Scientist: The target is a UPF0033 domain-containing protein from Rhodobacterales, possibly just one domain of it: MKADDEIDASGLLCPLPVLRLRKKMKCLEKGLVIKIFSDDPAAEIDIPHFCMEGNHKILRKNISENGPGITFYIKKC

The starting design is a 69-residue minibinder: PSRREFRALLAAMRAYAEGGGLSAEEVKARLRRFLRSRDEYIRRLARSAIIEIEDGGEVMAEQVRYLEQ

Predicted structure:
Amino acid sequence: MKADDEIDASGLLCPLPVLRLRKKMKCLEKGLVIKIFSDDPAAEIDIPHFCMEGNHKILRKNISENGPGITFYIKKC
Amino acid sequence: PSRREFRALLAAMRAYAEGGGLSAEEVKARLRRFLRSRDEYIRRLARSAIIEIEDGGEVMAEQVRYLEQ
């Protein structure tokens, strides 16, 4: 799946993954897709919560094959 | 001990976020001391803060405010 922007939040703890996502989301045009990777277990709950509050759509959620972490593809709505 | 370490760690992060005379390298040097902490959360937070500074530190002030609550 293609993304228009991406965030590598490797090694970053709550709340940093969501803070970076919020900052990027402010400048993203509606309809575009951002990819974010986080290896903080809290992000699995925090990112969906952010998306729900901001009315953004999670298009894809991929669990890392080679270690901890999760990738979200999020459409700005 | 981990409460005391947490406050010291936040103080270092705040010093960076407020621009109070210490360089990014000086703040990172202070943060690296916490990488030896016996508290896993303190070790992870210190590493996360170092990474944030290396990436420009754009959201460090927000991070500090969140953690102080």

What is the site like?

Colleague: A target loop presents G11, L12, L13, C14 and P15, and the adjoining helix adds L16, L19 and the basic R20, R22 and K23. On binder helix 3, Y41, R44, S48 and I51 meet that loop, while E52 and D55 pair with target R20. Binder E58 and V59, in the following loop, face the target helix, and E62, Q63 and Y66 on helix 4 cover target L19, L16, C14 and P15. All structures and binding effects here are computed, not measured.

Scientist: Tell me whether the Y41→R/I51→E candidate gains or loses affinity.

Colleague: It loses a great deal of predicted affinity. Binder Y41 originally rests on target L13, and I51 on G11 and L12. With both charged, no reliable binding arrangement emerges. Charges probably suit this nonpolar patch poorly, though either change could be responsible.

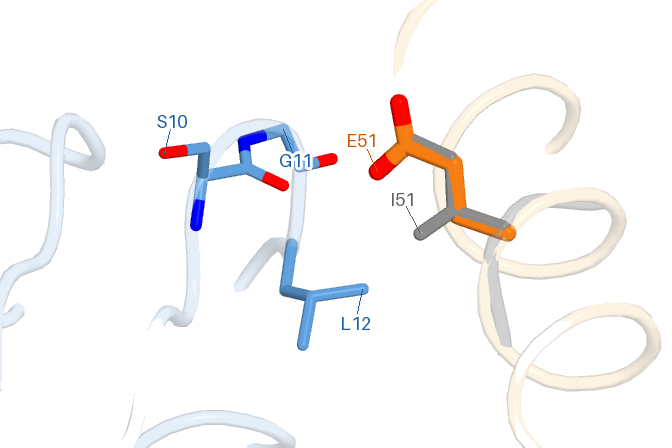
I51→E is overlaid on the earlier pose, with the old side chain gray, the new one orange and target S10, G11 and L12 blue. Here and below, any dashes link polar atoms that lie close in one sampled model; the text counts only contacts that most of the models share.

Scientist: What would you expect from L45→Y/Y66→I?

Colleague: Expect much weaker binding. In the starting design, L45 on helix 3 only grazes target L13, while Y66 covers target C14 and P15. The candidate cannot be placed with confidence, perhaps because of added bulk at 45 or the missing ring at 66.

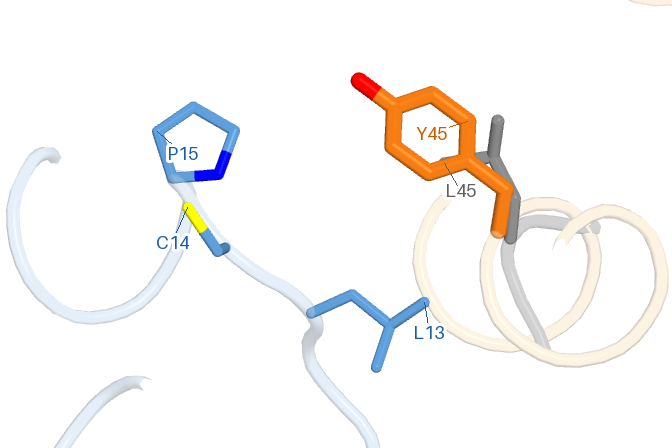
L45→Y is overlaid on the earlier pose near target L13, C14 and P15.

Scientist: Explain what S48→E/Q63→E does to binding.

Colleague: It severely impairs predicted binding, leaving no dependable pose. The binder's small S48 fits against target L12 and L13 and hydrogen-bonds to the L13 backbone, while Q63 touches target L16. Glutamate may be too large for the first spot, and both changes bring charge beside leucines.

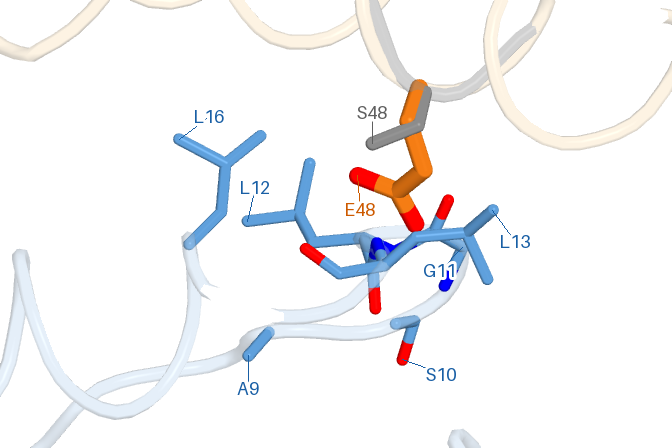
S48→E is overlaid on the earlier pose beside target G11, L12 and L13.

Scientist: Does E52→P/Y66→R gain or lose affinity?

Colleague: It loses heavily in the prediction, and its placement is uncertain. Binder E52 normally lies against target L16 and forms a salt bridge with R20. Proline removes that charge and may distort helix 3, while arginine replaces the ring covering target C14 and P15. Their effects cannot be separated.

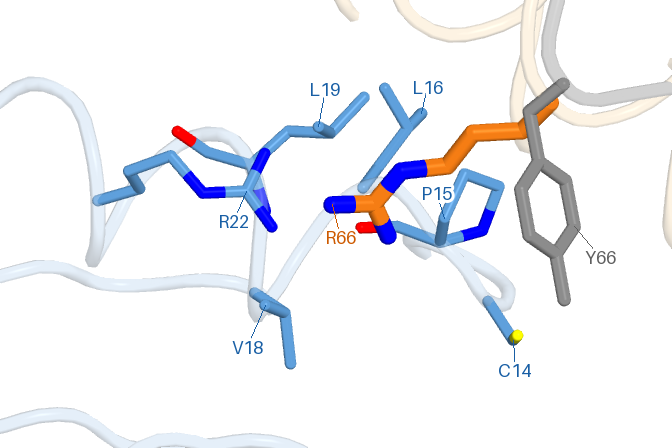
Y66→R is overlaid on the earlier pose near target C14, P15 and L19.

Scientist: What should I expect with D55→M/E58→D?

Colleague: Expect stronger binding, probably, making this the running best. Binder M55 gives up the salt bridge to target R20 but still lies against it and also reaches L12. The shorter D58 keeps the salt bridge to target K23, while binder Y41 eases away from L13. Extra nonpolar contact may explain the gain, although neither change is tested alone. Both carry forward.

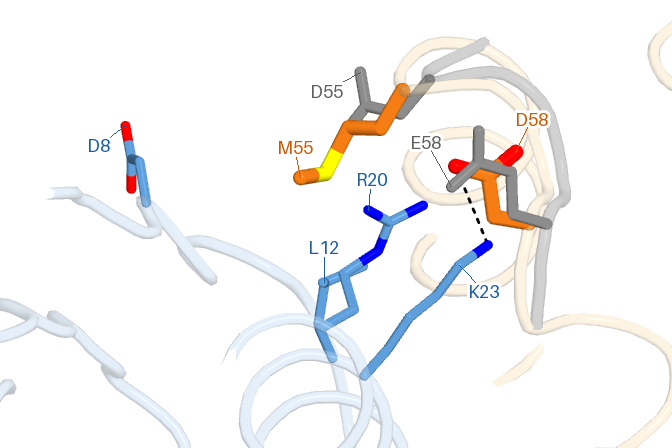
D55→M/E58→D is shown with target D8, L12, R20 and K23.

Scientist: How does I51→T/Y66→W affect binding?

Colleague: It sharply impairs modelled binding, with no convincing complex. In the running best, I51 covers target G11 and L12, and Y66 sits on P15. Threonine offers less nonpolar surface and tryptophan needs more room, so either might spoil the fit.

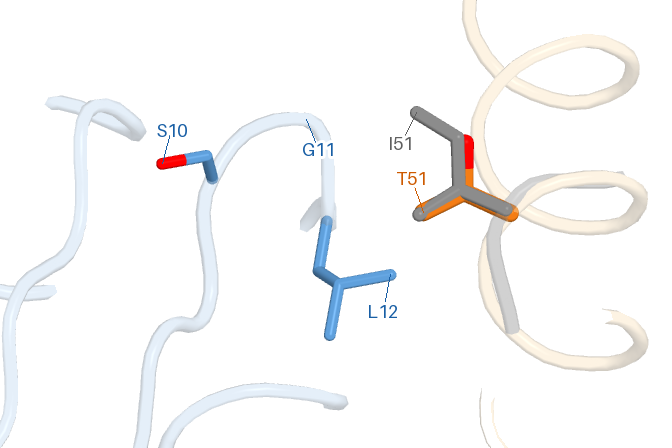
I51→T appears beside target S10, G11 and L12.

Scientist: Tell me whether R44→N/E52→I gains or loses affinity.

Colleague: It is predicted to lose a lot, and no trustworthy pose remains. Binder R44 lays its long side chain against target L13, which asparagine may not reach. Isoleucine at 52 might still touch target L16, but cannot form the salt bridge to R20.

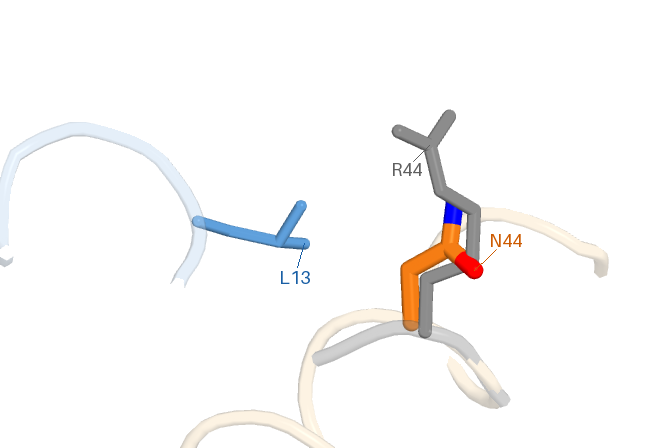
R44→N is overlaid on the earlier pose beside target L13.

Scientist: What would you expect from Y41→I alone?

Colleague: Expect far weaker binding. Binder Y41 only brushes target L13 in the running best, yet this candidate has no reliable placement. The contacts do not explain so large a loss.

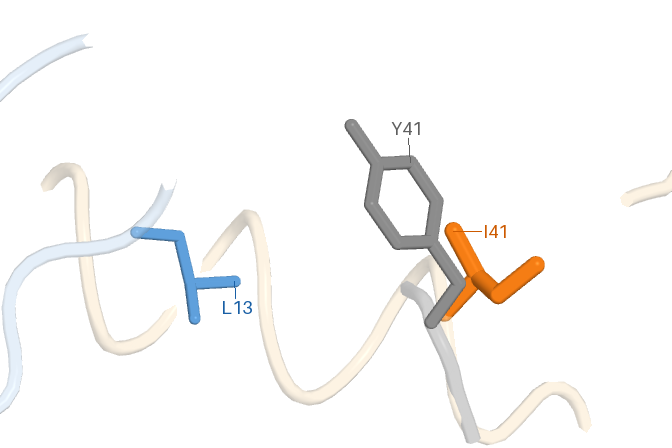
Y41→I is shown with target L13.

Scientist: Explain what E52→I/M55→S does.

Colleague: It greatly impairs predicted binding, leaving the pose unresolved. Binder E52 and M55 both contact target R20, and they touch L16 and L12 respectively. Removing the acid while shrinking the methionine plausibly leaves that patch with too little to hold.

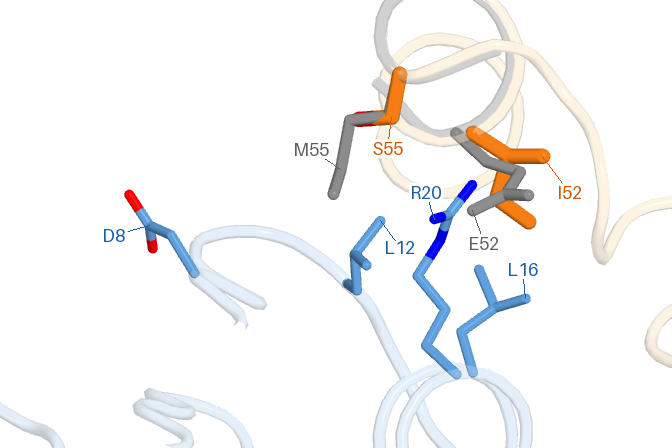
E52→I/M55→S is overlaid on the earlier pose near target L12, L16 and R20.

Scientist: Does V59→F gain or lose affinity?

Colleague: It gains predicted affinity and joins the running best. From the binder loop, valine touches target L19 and R20, and phenylalanine extends that to K23. The ring may benefit from lying along the hydrocarbon stems of those basic residues. Elsewhere, binder L45 picks up target L13 and Q63 picks up P15, while D58 loses its packing against target K23.

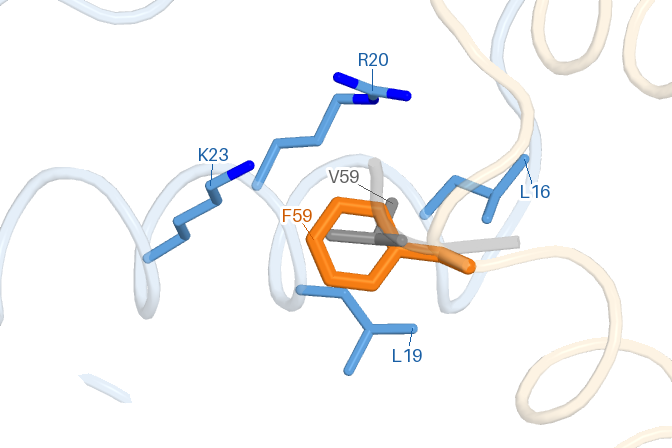
V59→F appears with target L16, L19, R20 and K23.

Scientist: What would you expect if F59→L/E62→V were applied?

Colleague: Expect much weaker binding, with no credible pose. Binder F59 and E62 both meet target L19, and F59 also spans R20 and K23. Reshaping both sides of that contact, while removing an acid near a basic helix, may be too disruptive.

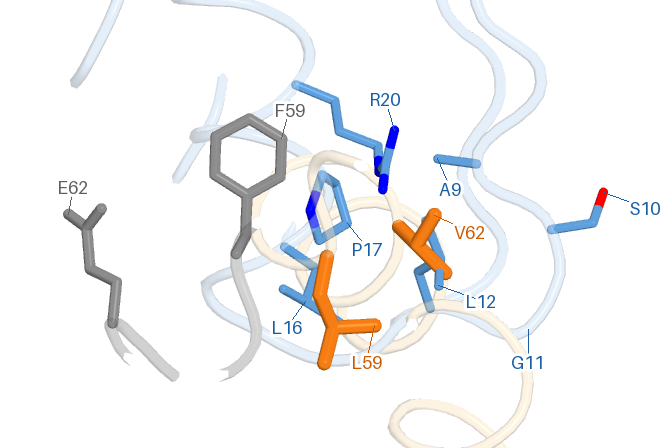
F59→L/E62→V is overlaid on the earlier pose, with target L12, L16 and R20 drawn.

Scientist: What does F59→W do to binding?

Colleague: It badly impairs computed binding. Phenylalanine fits across target L19, R20 and K23, whereas the tryptophan candidate finds no settled position. Being aromatic is apparently not enough, and the larger ring system may not fit.

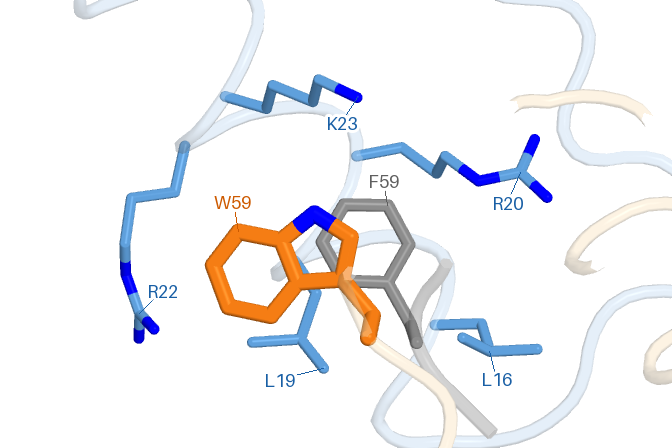
F59→W is shown among target L19, R20, R22 and K23.

Scientist: Tell me whether G20→E/Q63→T gains or loses affinity.

Colleague: It gains affinity in the prediction, and both changes enter the running best. Binder position 20 lies in a loop with no consistent target contact before or after. T63 keeps target P15 but lets go of L16, and binder Y41 returns to L13. These contacts do not clearly explain the gain or show which change supplies it.

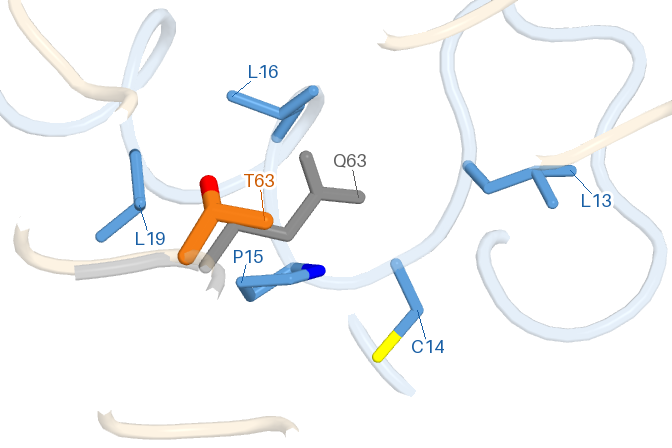
Q63→T appears near target C14, P15 and L16.

Scientist: What should I expect from M55→E/Y66→F?

Colleague: Expect roughly unchanged binding, so the running best stays. Binder M55 by now touches only target R20, and glutamate keeps that contact and adds a salt bridge. F66 covers target C14 and P15 as tyrosine does, and binder F59 gains L16. The tyrosine hydroxyl looks dispensable, though the changes could offset each other.

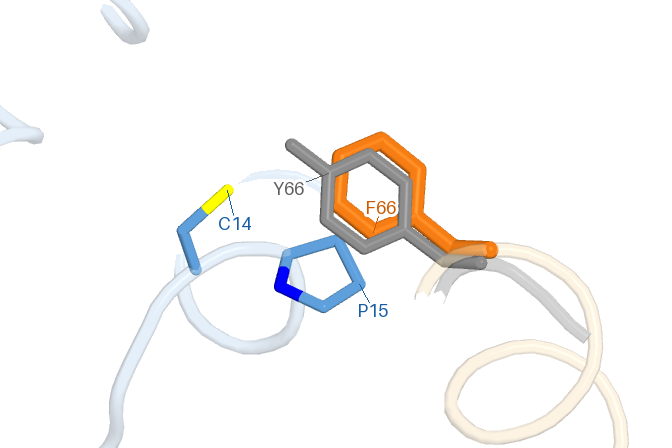
Y66→F is shown with target C14 and P15.

Scientist: Explain what R44→K/E52→M does to binding.

Colleague: It strongly impairs predicted binding, and the complex becomes uncertain. Lysine preserves the charge at binder position 44 but may cover target L13 differently. Methionine could suit target L16, yet cannot replace the salt bridge from E52 to R20. That loss is a plausible cause, though it is not isolated.

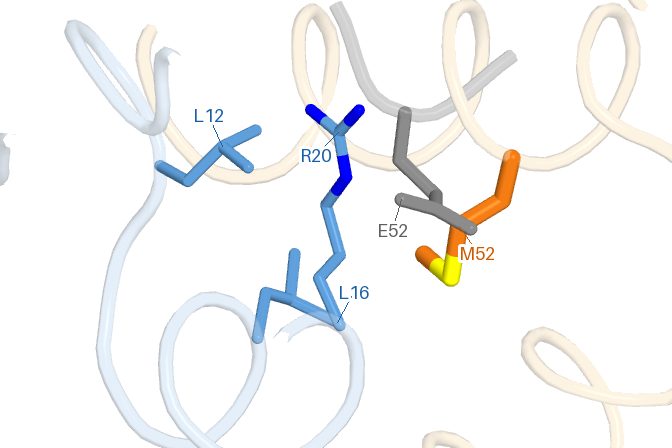
E52→M appears with target L12, L16 and R20.

Scientist: Does F59→I gain or lose affinity?

Colleague: It loses a great deal of modelled affinity. Isoleucine keeps target L19 and R20 but trades K23 for L16. Binder S48 stops packing against target L13 and gains a hydrogen bond to the G11 backbone, while binder D58 and T63 pick up K23 and L16 respectively. Isoleucine's shape may shift the interface unfavorably, but the contacts hardly account for the size of the loss.

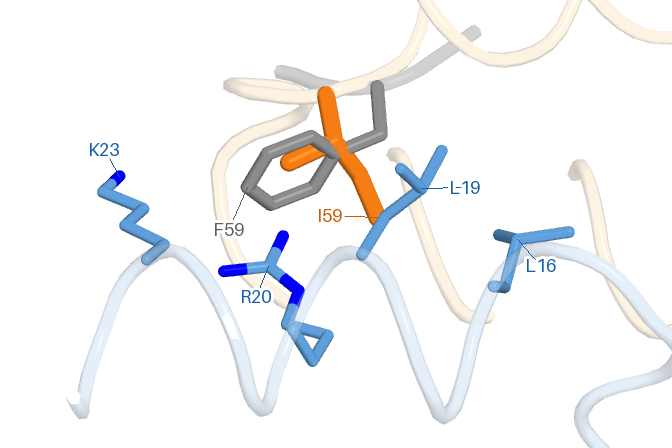
F59→I is shown beside target L16, L19, R20 and K23.

Scientist: What would you expect from L35→E/F59→V?

Colleague: Expect about the same binding, so neither change is kept. Position 35, on binder helix 2, makes no lasting target contact either way. Valine here reaches target L19, R20 and K23, just as phenylalanine does. Binder D58 touches K23 but loses its salt bridge, and T63 gains target L16. The ring's advantage thus seems to depend on the surrounding sequence, unless L35→E compensates.

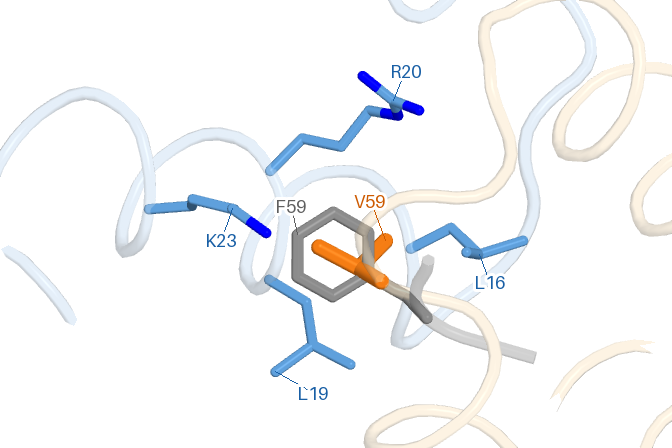
F59→V appears with target L16, L19, R20 and K23.

Scientist: Which design comes out best overall?

Colleague: The one carrying G20→E/D55→M/E58→D/V59→F/Q63→T. It is predicted to bind far better than the start, with a confidently modelled interface: PSRREFRALLAAMRAYAEGEGLSAEEVKARLRRFLRSRDEYIRRLARSAIIEIEMGGDFMAETVRYLEQ

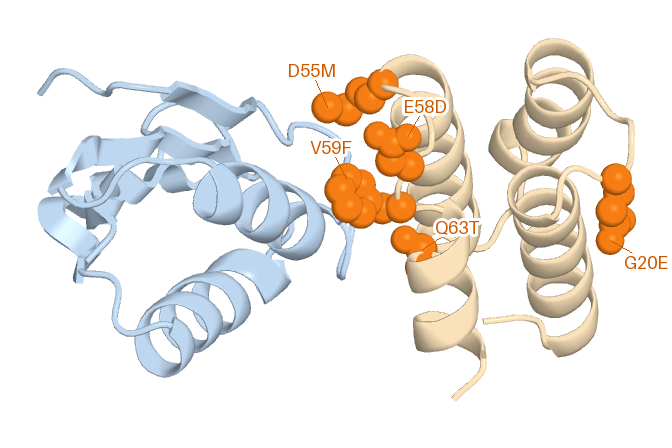
The final complex shows the target in pale blue and the binder in pale orange, with side chains that differ from the start as orange spheres.

Scientist: What does this target want from a binder?

Colleague: Along the target's G11 to L13 loop, the predictions favor tyrosine at binder position 41, a long arginine at 44, a small hydrogen-bonding serine at 48 and a nonpolar isoleucine at 51. Over target C14 and P15, they favor a single aromatic ring at 66, with threonine nearby at 63.

Against the target helix, they favor nonpolar contact bordered by acids: binder E52, D58 and E62 pair with target R20, K23 and R22 respectively. Position 55 accepts methionine or, alongside F66, glutamate. Phenylalanine suits 59, with valine comparable in one combination.

The predictions argue directly against isoleucine at 41 and against isoleucine or tryptophan at 59. They also disfavor adding charge at 48 or 51, removing the acid at 52, and putting anything bulkier or nonaromatic at 66, though those warnings rest on paired changes.